# Substitutions in a nanobody designed against YoeB

The target is the bacterial putative mRNA interferase YoeB: MEIVLLEQARRDRDYWKRTGNKQIMRRISALLADIVEHPFTGIGKPEPLKGPLQGKWSRRIDKEHRLVYSVANGMIYVYVFSLRFHYAR

The starting binder is a nanobody (VHH): QVQLVESGGGLVQPGGSLRLSCAASGFTFRNLAINWVRQPPGKGLEWVSGIYLLLDFITYADSVEGRFTIIRDNDKKMVYLQMTSLKTEDTAVYYCARYVGRGGPLELGHEGQGTQVTVSS

Backbone model:
Amino acid sequence: MEIVLLEQARRDRDYWKRTGNKQIMRRISALLADIVEHPFTGIGKPEPLKGPLQGKWSRRIDKEHRLVYSVANGMIYVYVFSLRFHYAR
Amino acid sequence: QVQLVESGGGLVQPGGSLRLSCAASGFTFRNLAINWVRQPPGKGLEWVSGIYLLLDFITYADSVEGRFTIIRDNDKKMVYLQMTSLKTEDTAVYYCARYVGRGGPLELGHEGQGTQVTVSS
Repeated sequence: MEIVLLEQARRDRDYWKRTGNKQIMRRISALLADIVEHPFTGIGKPEPLKGPLQGKWSRRIDKEHRLVYSVANGMIYVYVFSLRFHYAR
Repeated sequence: QVQLVESGGGLVQPGGSLRLSCAASGFTFRNLAINWVRQPPGKGLEWVSGIYLLLDFITYADSVEGRFTIIRDNDKKMVYLQMTSLKTEDTAVYYCARYVGRGGPLELGHEGQGTQVTVSS
């Protein structure tokens, strides 16, 4: 399975890298590795999203931040590693 | 399947340097989360350092930060652990491992036999 970081996820990655926040960076890394192995189960309370985000999934980074992704055609599309925003538009 | 093979261990004096190698095989190298963990004599596994290659996220345990450096070579599909200012407390079997379970980094499976690092006068 291949991972595609969409534009907002690339900006979020660069943000977290600049902060040097070890706990967040390790958590995001663990979540992505887990998603590659089992996209719909595992750590971070995988949850299918509803409404405007239907077809997407989330994993919990911490109390405030979520990793939002979708799975299609053997690809994992990552939308956000949100700092203050829990959902992609 | 991805396989990780570590090498480069040896006997070194306190204050010395050593570079461990982690060779990855498989077509998904950039998706790998590669971690260095170690097991000191008679103790459990201790996480040392990790890199998630796609994100270029690199982190270190407090006990090794400033002394150990993780280095990647994408062309050779290699990750290295450059160790400097070695102490007797760094004596351990070192493993490189990818994330393989539902736990945190300390619950990662290891795939190799490990490489022995012994720091002694």

The site on YoeB is a largely helical face, bordered by strand and loop residues. It mixes hydrophobic side chains, such as Ile3, Leu5, Met25 and Leu32, with charged ones, such as Glu2, Lys17, Lys22 and Glu37.

All structures and binding changes described here are computed predictions, with no measurement behind them. Each step is compared with the parent sequence, meaning the best design up to that point. Substitutions are always in the binder, and numbering runs sequentially along each chain instead of following an antibody scheme.

## 1. What does Phe57Ile do?

Phe57, in the binder's second binding loop (CDR2), rests against target Arg13, Lys17, Met25 and Ile28. Isoleucine brings a large predicted loss. No reliable bound structure emerges, but a smaller, branched side chain probably cannot span the surface the ring covers.

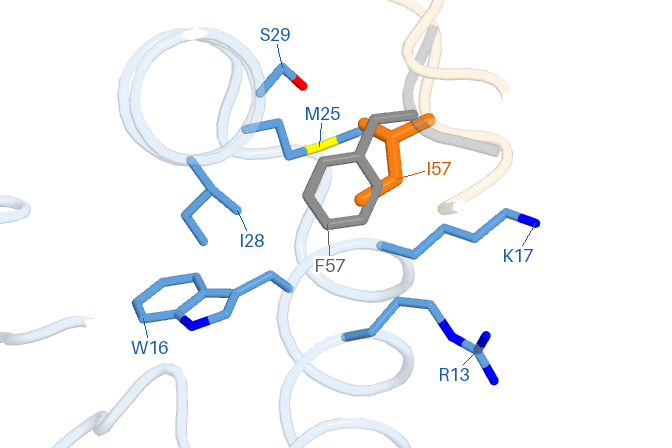
Phe57Ile laid onto the parent's pose, with the old side chain gray, the new one orange and target residues, including Arg13, Lys17, Met25 and Ile28, blue. Throughout, dashed lines are the polar contacts of just the one model drawn; the text goes by what most predictions agree on, which may be fewer bonds.

## 2. How does Phe57Tyr compare?

Tyrosine adds a hydroxyl to the ring that meets target Arg13, Lys17, Met25 and Ile28. The variant ranks far worse and cannot be placed with confidence. The hydroxyl may lack room or a polar partner, so both substitutions suggest a site closely matched to phenylalanine.

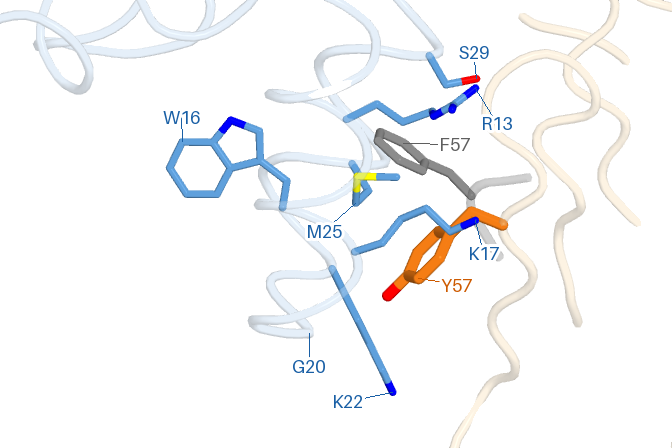
Phe57Tyr among target residues including Arg13, Trp16, Lys17 and Met25.

## 3. What happens with Ile58Phe?

Binder Ile58, at the end of CDR2, only grazes target Met25. With phenylalanine, predicted binding is greatly reduced and the bound arrangement is uncertain. So slight a contact does not explain this, though a bulky ring might disturb the neighboring binder residues.

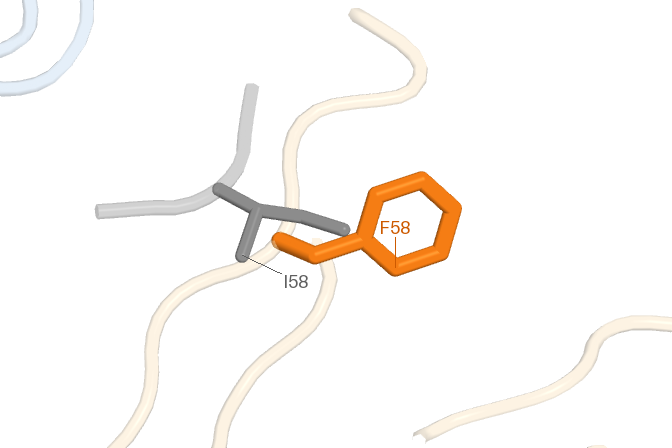
Ile58Phe, with no target residue near enough to be drawn.

## 4. What is the effect of Tyr52Val?

Tyr52 in CDR2 lies against Ser29 and Leu32 on a target helix. Valine is computed to be strongly unfavorable, leaving no dependable model of the complex. It is probably too short to reach the helix as the ring does.

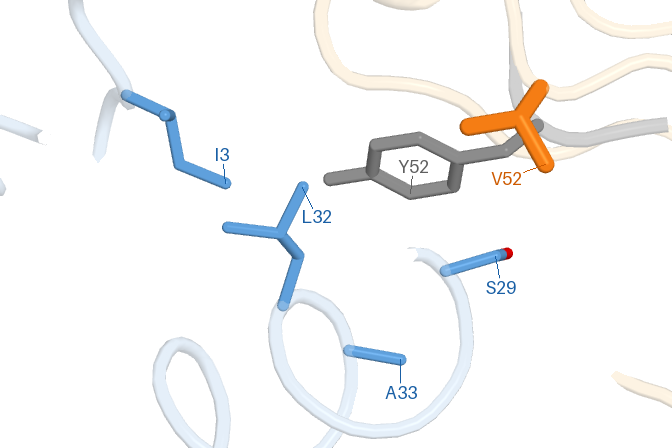
Tyr52Val beside target Ile3, Ser29, Leu32 and Ala33.

## 5. How does Tyr52Gly fare?

Glycine removes the whole side chain that touches target Ser29 and Leu32. The result is a far poorer predicted binder with no well-defined placement. Lost packing is the likely cause, perhaps compounded by a more flexible backbone.

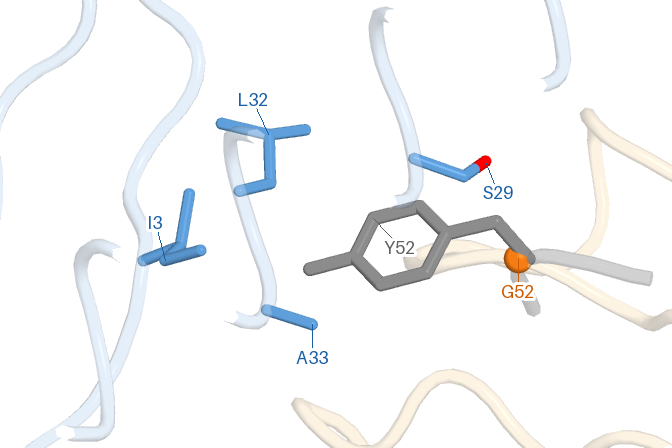
Tyr52Gly with target Ile3, Ser29, Leu32 and Ala33.

## 6. What follows from Leu55Ile?

Leu55 in CDR2 nestles among target Leu5, Arg13, Leu32 and Phe81. Its isomer isoleucine gives a large predicted loss, and the new contacts cannot be trusted. The two are similarly hydrophobic, so shape is the likely issue: isoleucine branches closer to the backbone and may fit this pocket poorly.

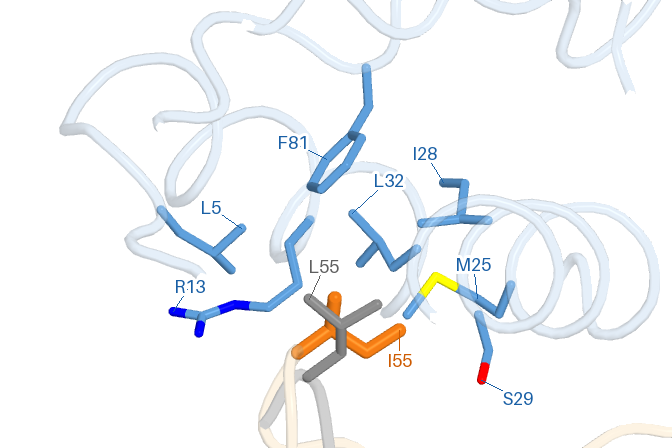
Leu55Ile amid target residues including Leu5, Arg13, Leu32 and Phe81.

## 7. Where does Asn31Met rank?

Asn31, in the binder's first binding loop (CDR1), hydrogen-bonds to the backbone of target Met1. The methionine variant ranks far worse, without a convincing bound structure. Its longer side chain lacks the amide group, so loss of that hydrogen bond plausibly contributes.

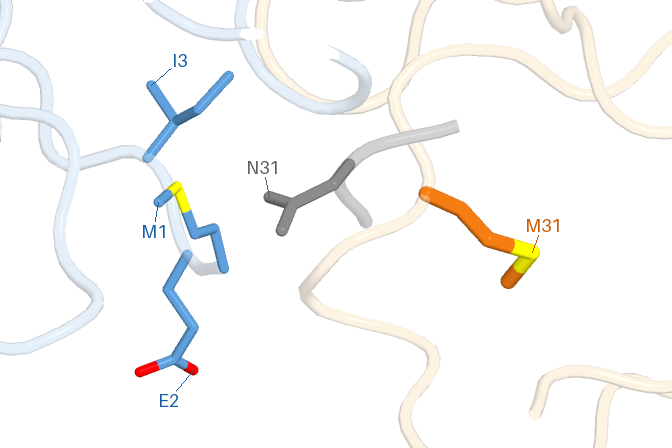
Asn31Met next to target Met1, Glu2 and Ile3.

## 8. What does Pro105Arg change?

Pro105, in the binder's third binding loop (CDR3), brushes target Arg26. Arginine gives a predicted gain and is carried forward.

Arg105 itself only skims target Ile43. However, binder Leu106 now settles against target Ala30 and Ile43, while the salt bridge from binder Arg98 to target Glu37 is lost. Removing proline's backbone constraint may let the loop seat its leucine better.

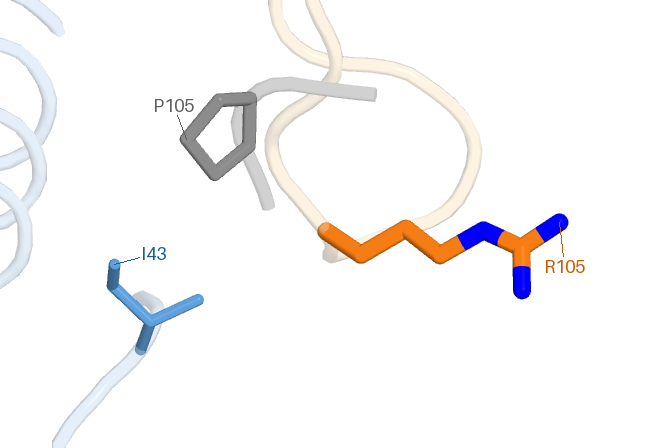
Pro105Arg near target Ile43, with the earlier binder laid onto the new pose.

## 9. What comes of Tyr52Trp?

In the new parent sequence, binder Tyr52 still contacts target Ser29 and Leu32. Tryptophan sharply reduces predicted binding, and no trustworthy complex is obtained. Its double ring may be too bulky. Together with valine and glycine, it suggests a space that suits a narrow range of sizes.

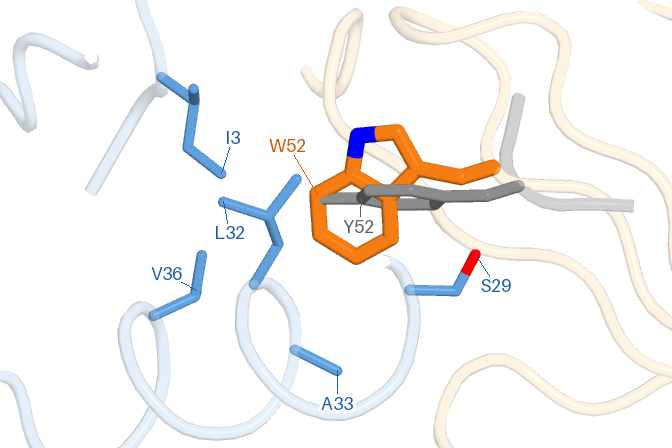
Tyr52Trp facing target Ile3, Ser29, Leu32, Ala33 and Val36.

## 10. How does the design respond to Arg30Gly?

Arg30 in CDR1 forms a salt bridge with target Glu2. Glycine is computed to be highly unfavorable, and the binder's position becomes uncertain. The substitution removes a charge pair and may also loosen the loop, and this step cannot separate the two effects.

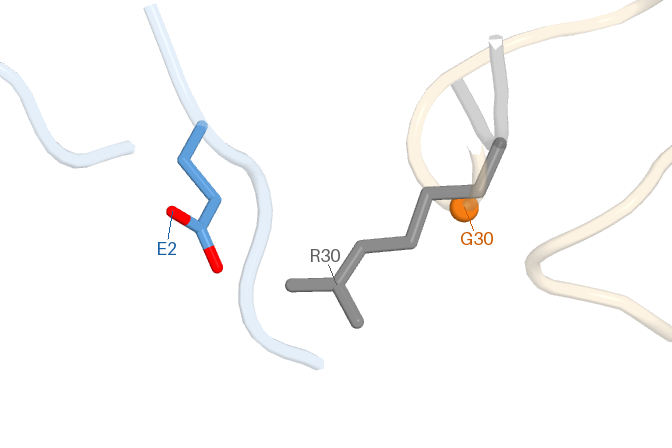
Arg30Gly opposite target Glu2.

## 11. What happens with Gly101His?

Gly101 in CDR3 has no consistent contact with the target. Histidine makes a better predicted binder and joins the parent sequence.

His101 hydrogen-bonds to target Asp34 and His38 and also leans on the latter. Its ring can both donate and accept hydrogen bonds, which likely suits a polar patch that glycine cannot reach.

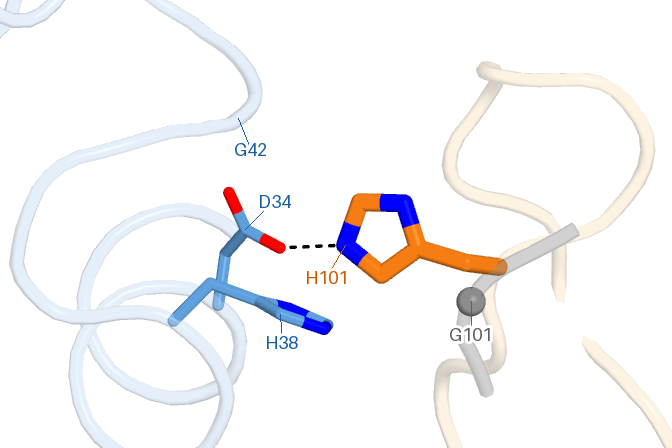
Gly101His with target Asp34, His38 and Gly42.

## 12. How does Leu53Ile fare?

Leu53 sits in CDR2 but makes no lasting contact with the target. Predicted binding is improved with isoleucine, and the substitution is kept.

Ile53 has no steady contact either. Nearby, binder Tyr52 adds packing against target Ala33, and binder Asp56 regains the packing against target Lys17 that it has in the starting design. The benefit seems indirect, perhaps because branching near the backbone steadies the loop.

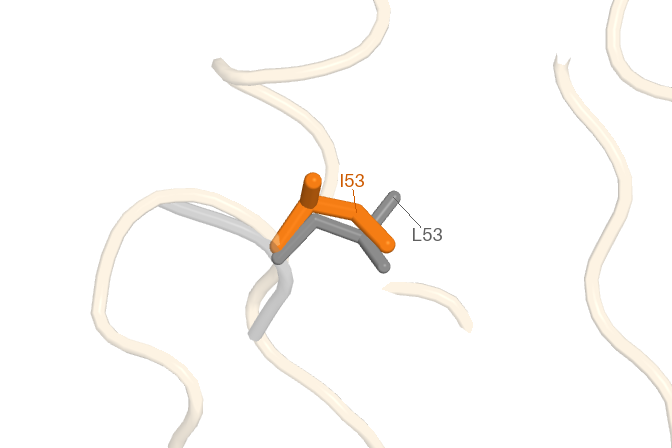
Leu53Ile, with no target residue close enough to show.

## 13. What does Tyr52Leu do?

Binder Tyr52 now covers target Ser29, Leu32 and Ala33. The leucine variant ranks worse.

Leu52 retains only target Ser29. Packing also disappears between binder Asn31, Leu54 and Asp56 and target Ile3, Leu5 and Lys17, respectively. Tyrosine's flat ring seems to help seat the wider interface in a way that neither the smaller residues nor tryptophan reproduce.

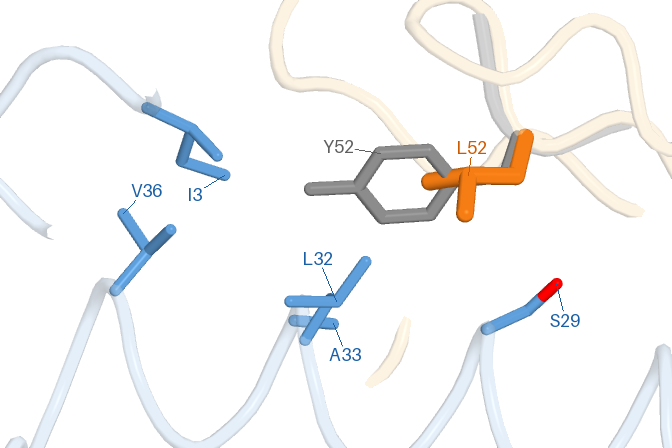
Tyr52Leu alongside target Ile3, Ser29, Leu32, Ala33 and Val36.

## 14. What is the effect of Asn31Leu?

Binder Asn31 hydrogen-bonds to the backbone of target Met1 and now touches target Ile3 as well. Leucine produces a predicted loss.

Leu31 still meets target Ile3, but the hydrogen bond is gone, and binder Leu54 loses its packing with target Leu5. As with methionine, a nonpolar side chain apparently cannot stand in for the amide.

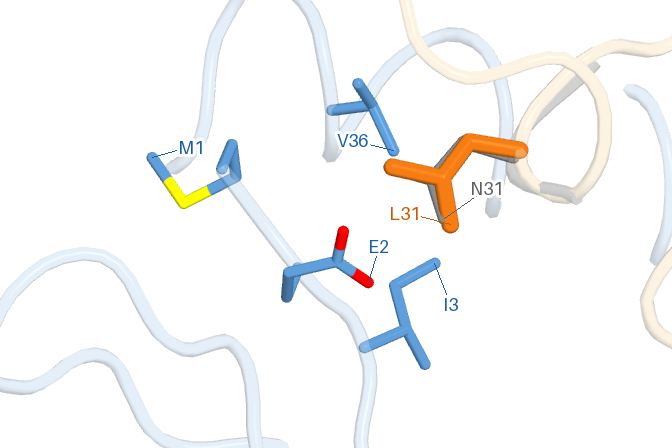
Asn31Leu near target Met1, Glu2, Ile3 and Val36.

## 15. Where does Thr59Gly rank?

Binder Thr59, just past CDR2, sits against target Lys22, Met25 and Arg26. The glycine variant ranks far below the parent sequence and yields no reliable docked structure. Threonine probably fills space between these long side chains, and it may also support the binder's own strand.

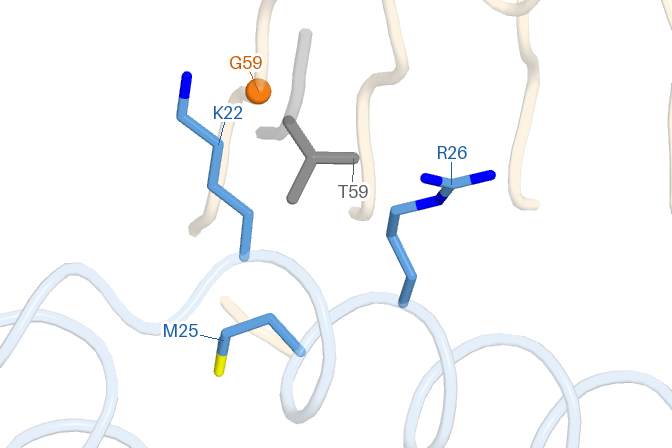
Thr59Gly beside target Lys22, Met25 and Arg26.

## 16. What follows from Leu54Asn?

Leu54 in CDR2 presses on Ile3 and Leu5 of a target strand. Asparagine causes a large predicted loss.

Asn54 keeps only a glancing contact with target Ile3. That target residue also loses a backbone hydrogen bond from binder Arg30 and packing from binder Asn31, which now meets target Val36. Binder Asp56 stops packing against target Lys17. A polar amide likely suits this hydrophobic strand poorly, despite being close to leucine in size.

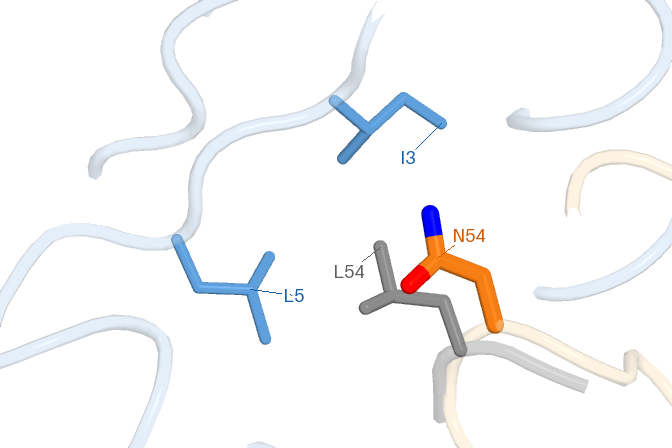
Leu54Asn with target Ile3 and Leu5.

## 17. How does Arg30Leu compare?

Binder Arg30 pairs with target Glu2 and hydrogen-bonds to the backbone of target Ile3. With leucine, predicted binding is essentially unchanged, and the parent sequence keeps arginine.

Leu30 makes no persistent target contact, so the salt bridge appears dispensable here. The loss with glycine may therefore reflect loop flexibility, although that substitution is made in an earlier parent sequence, which could depend more on the charge pair.

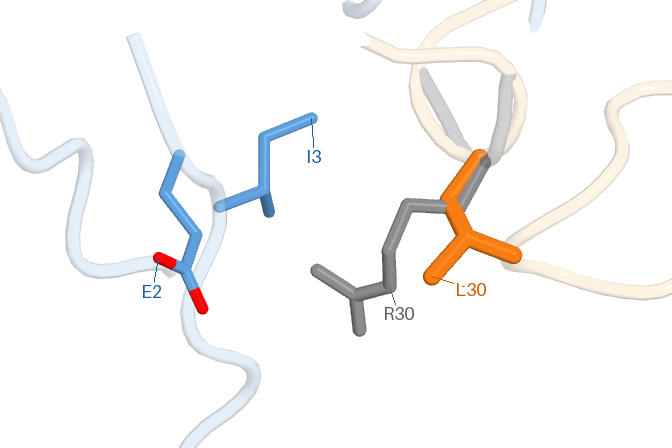
Arg30Leu next to target Glu2 and Ile3.

## 18. What does Leu106Tyr change?

Leu106 in CDR3 lies against target Ala30, Asp34 and Ile43. Tyrosine is computed to be about neutral and is not carried forward.

Tyr106 keeps this packing and adds hydrogen bonds to the backbone of target Ala30 and Asp34, while binder Asn31 gains contact with target Val36. Meanwhile, binder His101 stops packing against target His38, and binder Arg30 loses its hydrogen bond to target Ile3. These changes may roughly cancel.

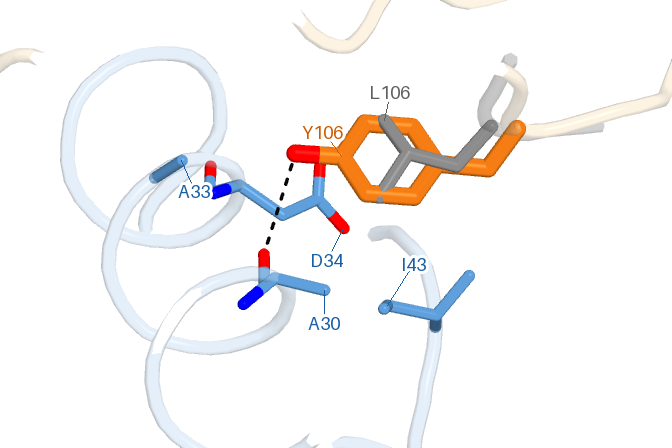
Leu106Tyr among target Ala30, Ala33, Asp34 and Ile43.

## Which design ranks best overall?

The best design carries Pro105Arg, Gly101His and Leu53Ile and is a far better predicted binder than the start. Its sequence is: QVQLVESGGGLVQPGGSLRLSCAASGFTFRNLAINWVRQPPGKGLEWVSGIYILLDFITYADSVEGRFTIIRDNDKKMVYLQMTSLKTEDTAVYYCARYVHRGGRLELGHEGQGTQVTVSS

Its interface is modelled with confidence, and the salt bridge between binder Arg98 and target Glu37 is present again.

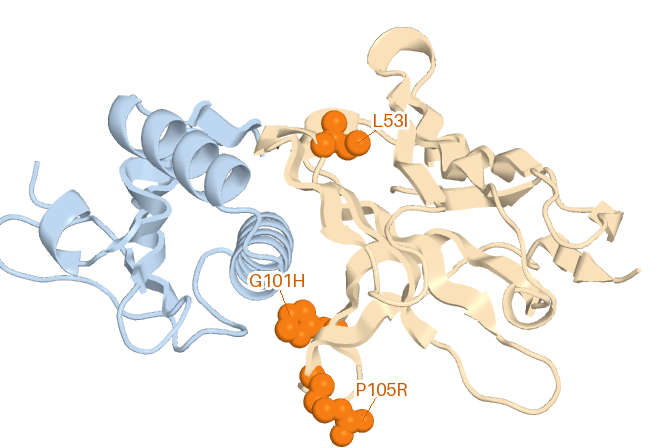
The whole final complex, with the target pale blue, the binder pale orange and the side chains that differ from the start as orange spheres.

## What does this target want from a binder?

The predictions favor a closely fitted, mostly hydrophobic core in and around CDR2. Binder Tyr52 and Phe57 lay single aromatic rings on the helical face, Leu54 covers the target strand, and Leu55 fills the adjoining pocket. Binder Thr59 supplies a compact side chain beside target Met25. Around this core, binder Asp56 pairs with target Lys17, and binder Asp62 and Glu65 with target Lys22, though no substitution tests these salt bridges.

At the edges, the predictions favor polar groups with specific partners: an amide at binder position 31 for the backbone of target Met1, and histidine at 101 for target Asp34 and His38. Binder Ile53 and Arg105 seem to help by positioning their neighbors. There is some latitude at binder position 30, which accepts arginine or leucine, and at 106, which accepts leucine or tyrosine.

Within the binder, the predictions argue against glycine at 30, 52 or 59, nonpolar replacements at 31, a polar amide at 54, phenylalanine at 58, and a smaller or larger side chain at 52. Even Leu55Ile and Phe57Tyr bring large predicted losses, so in the core, chemical similarity is a poor guide to fit.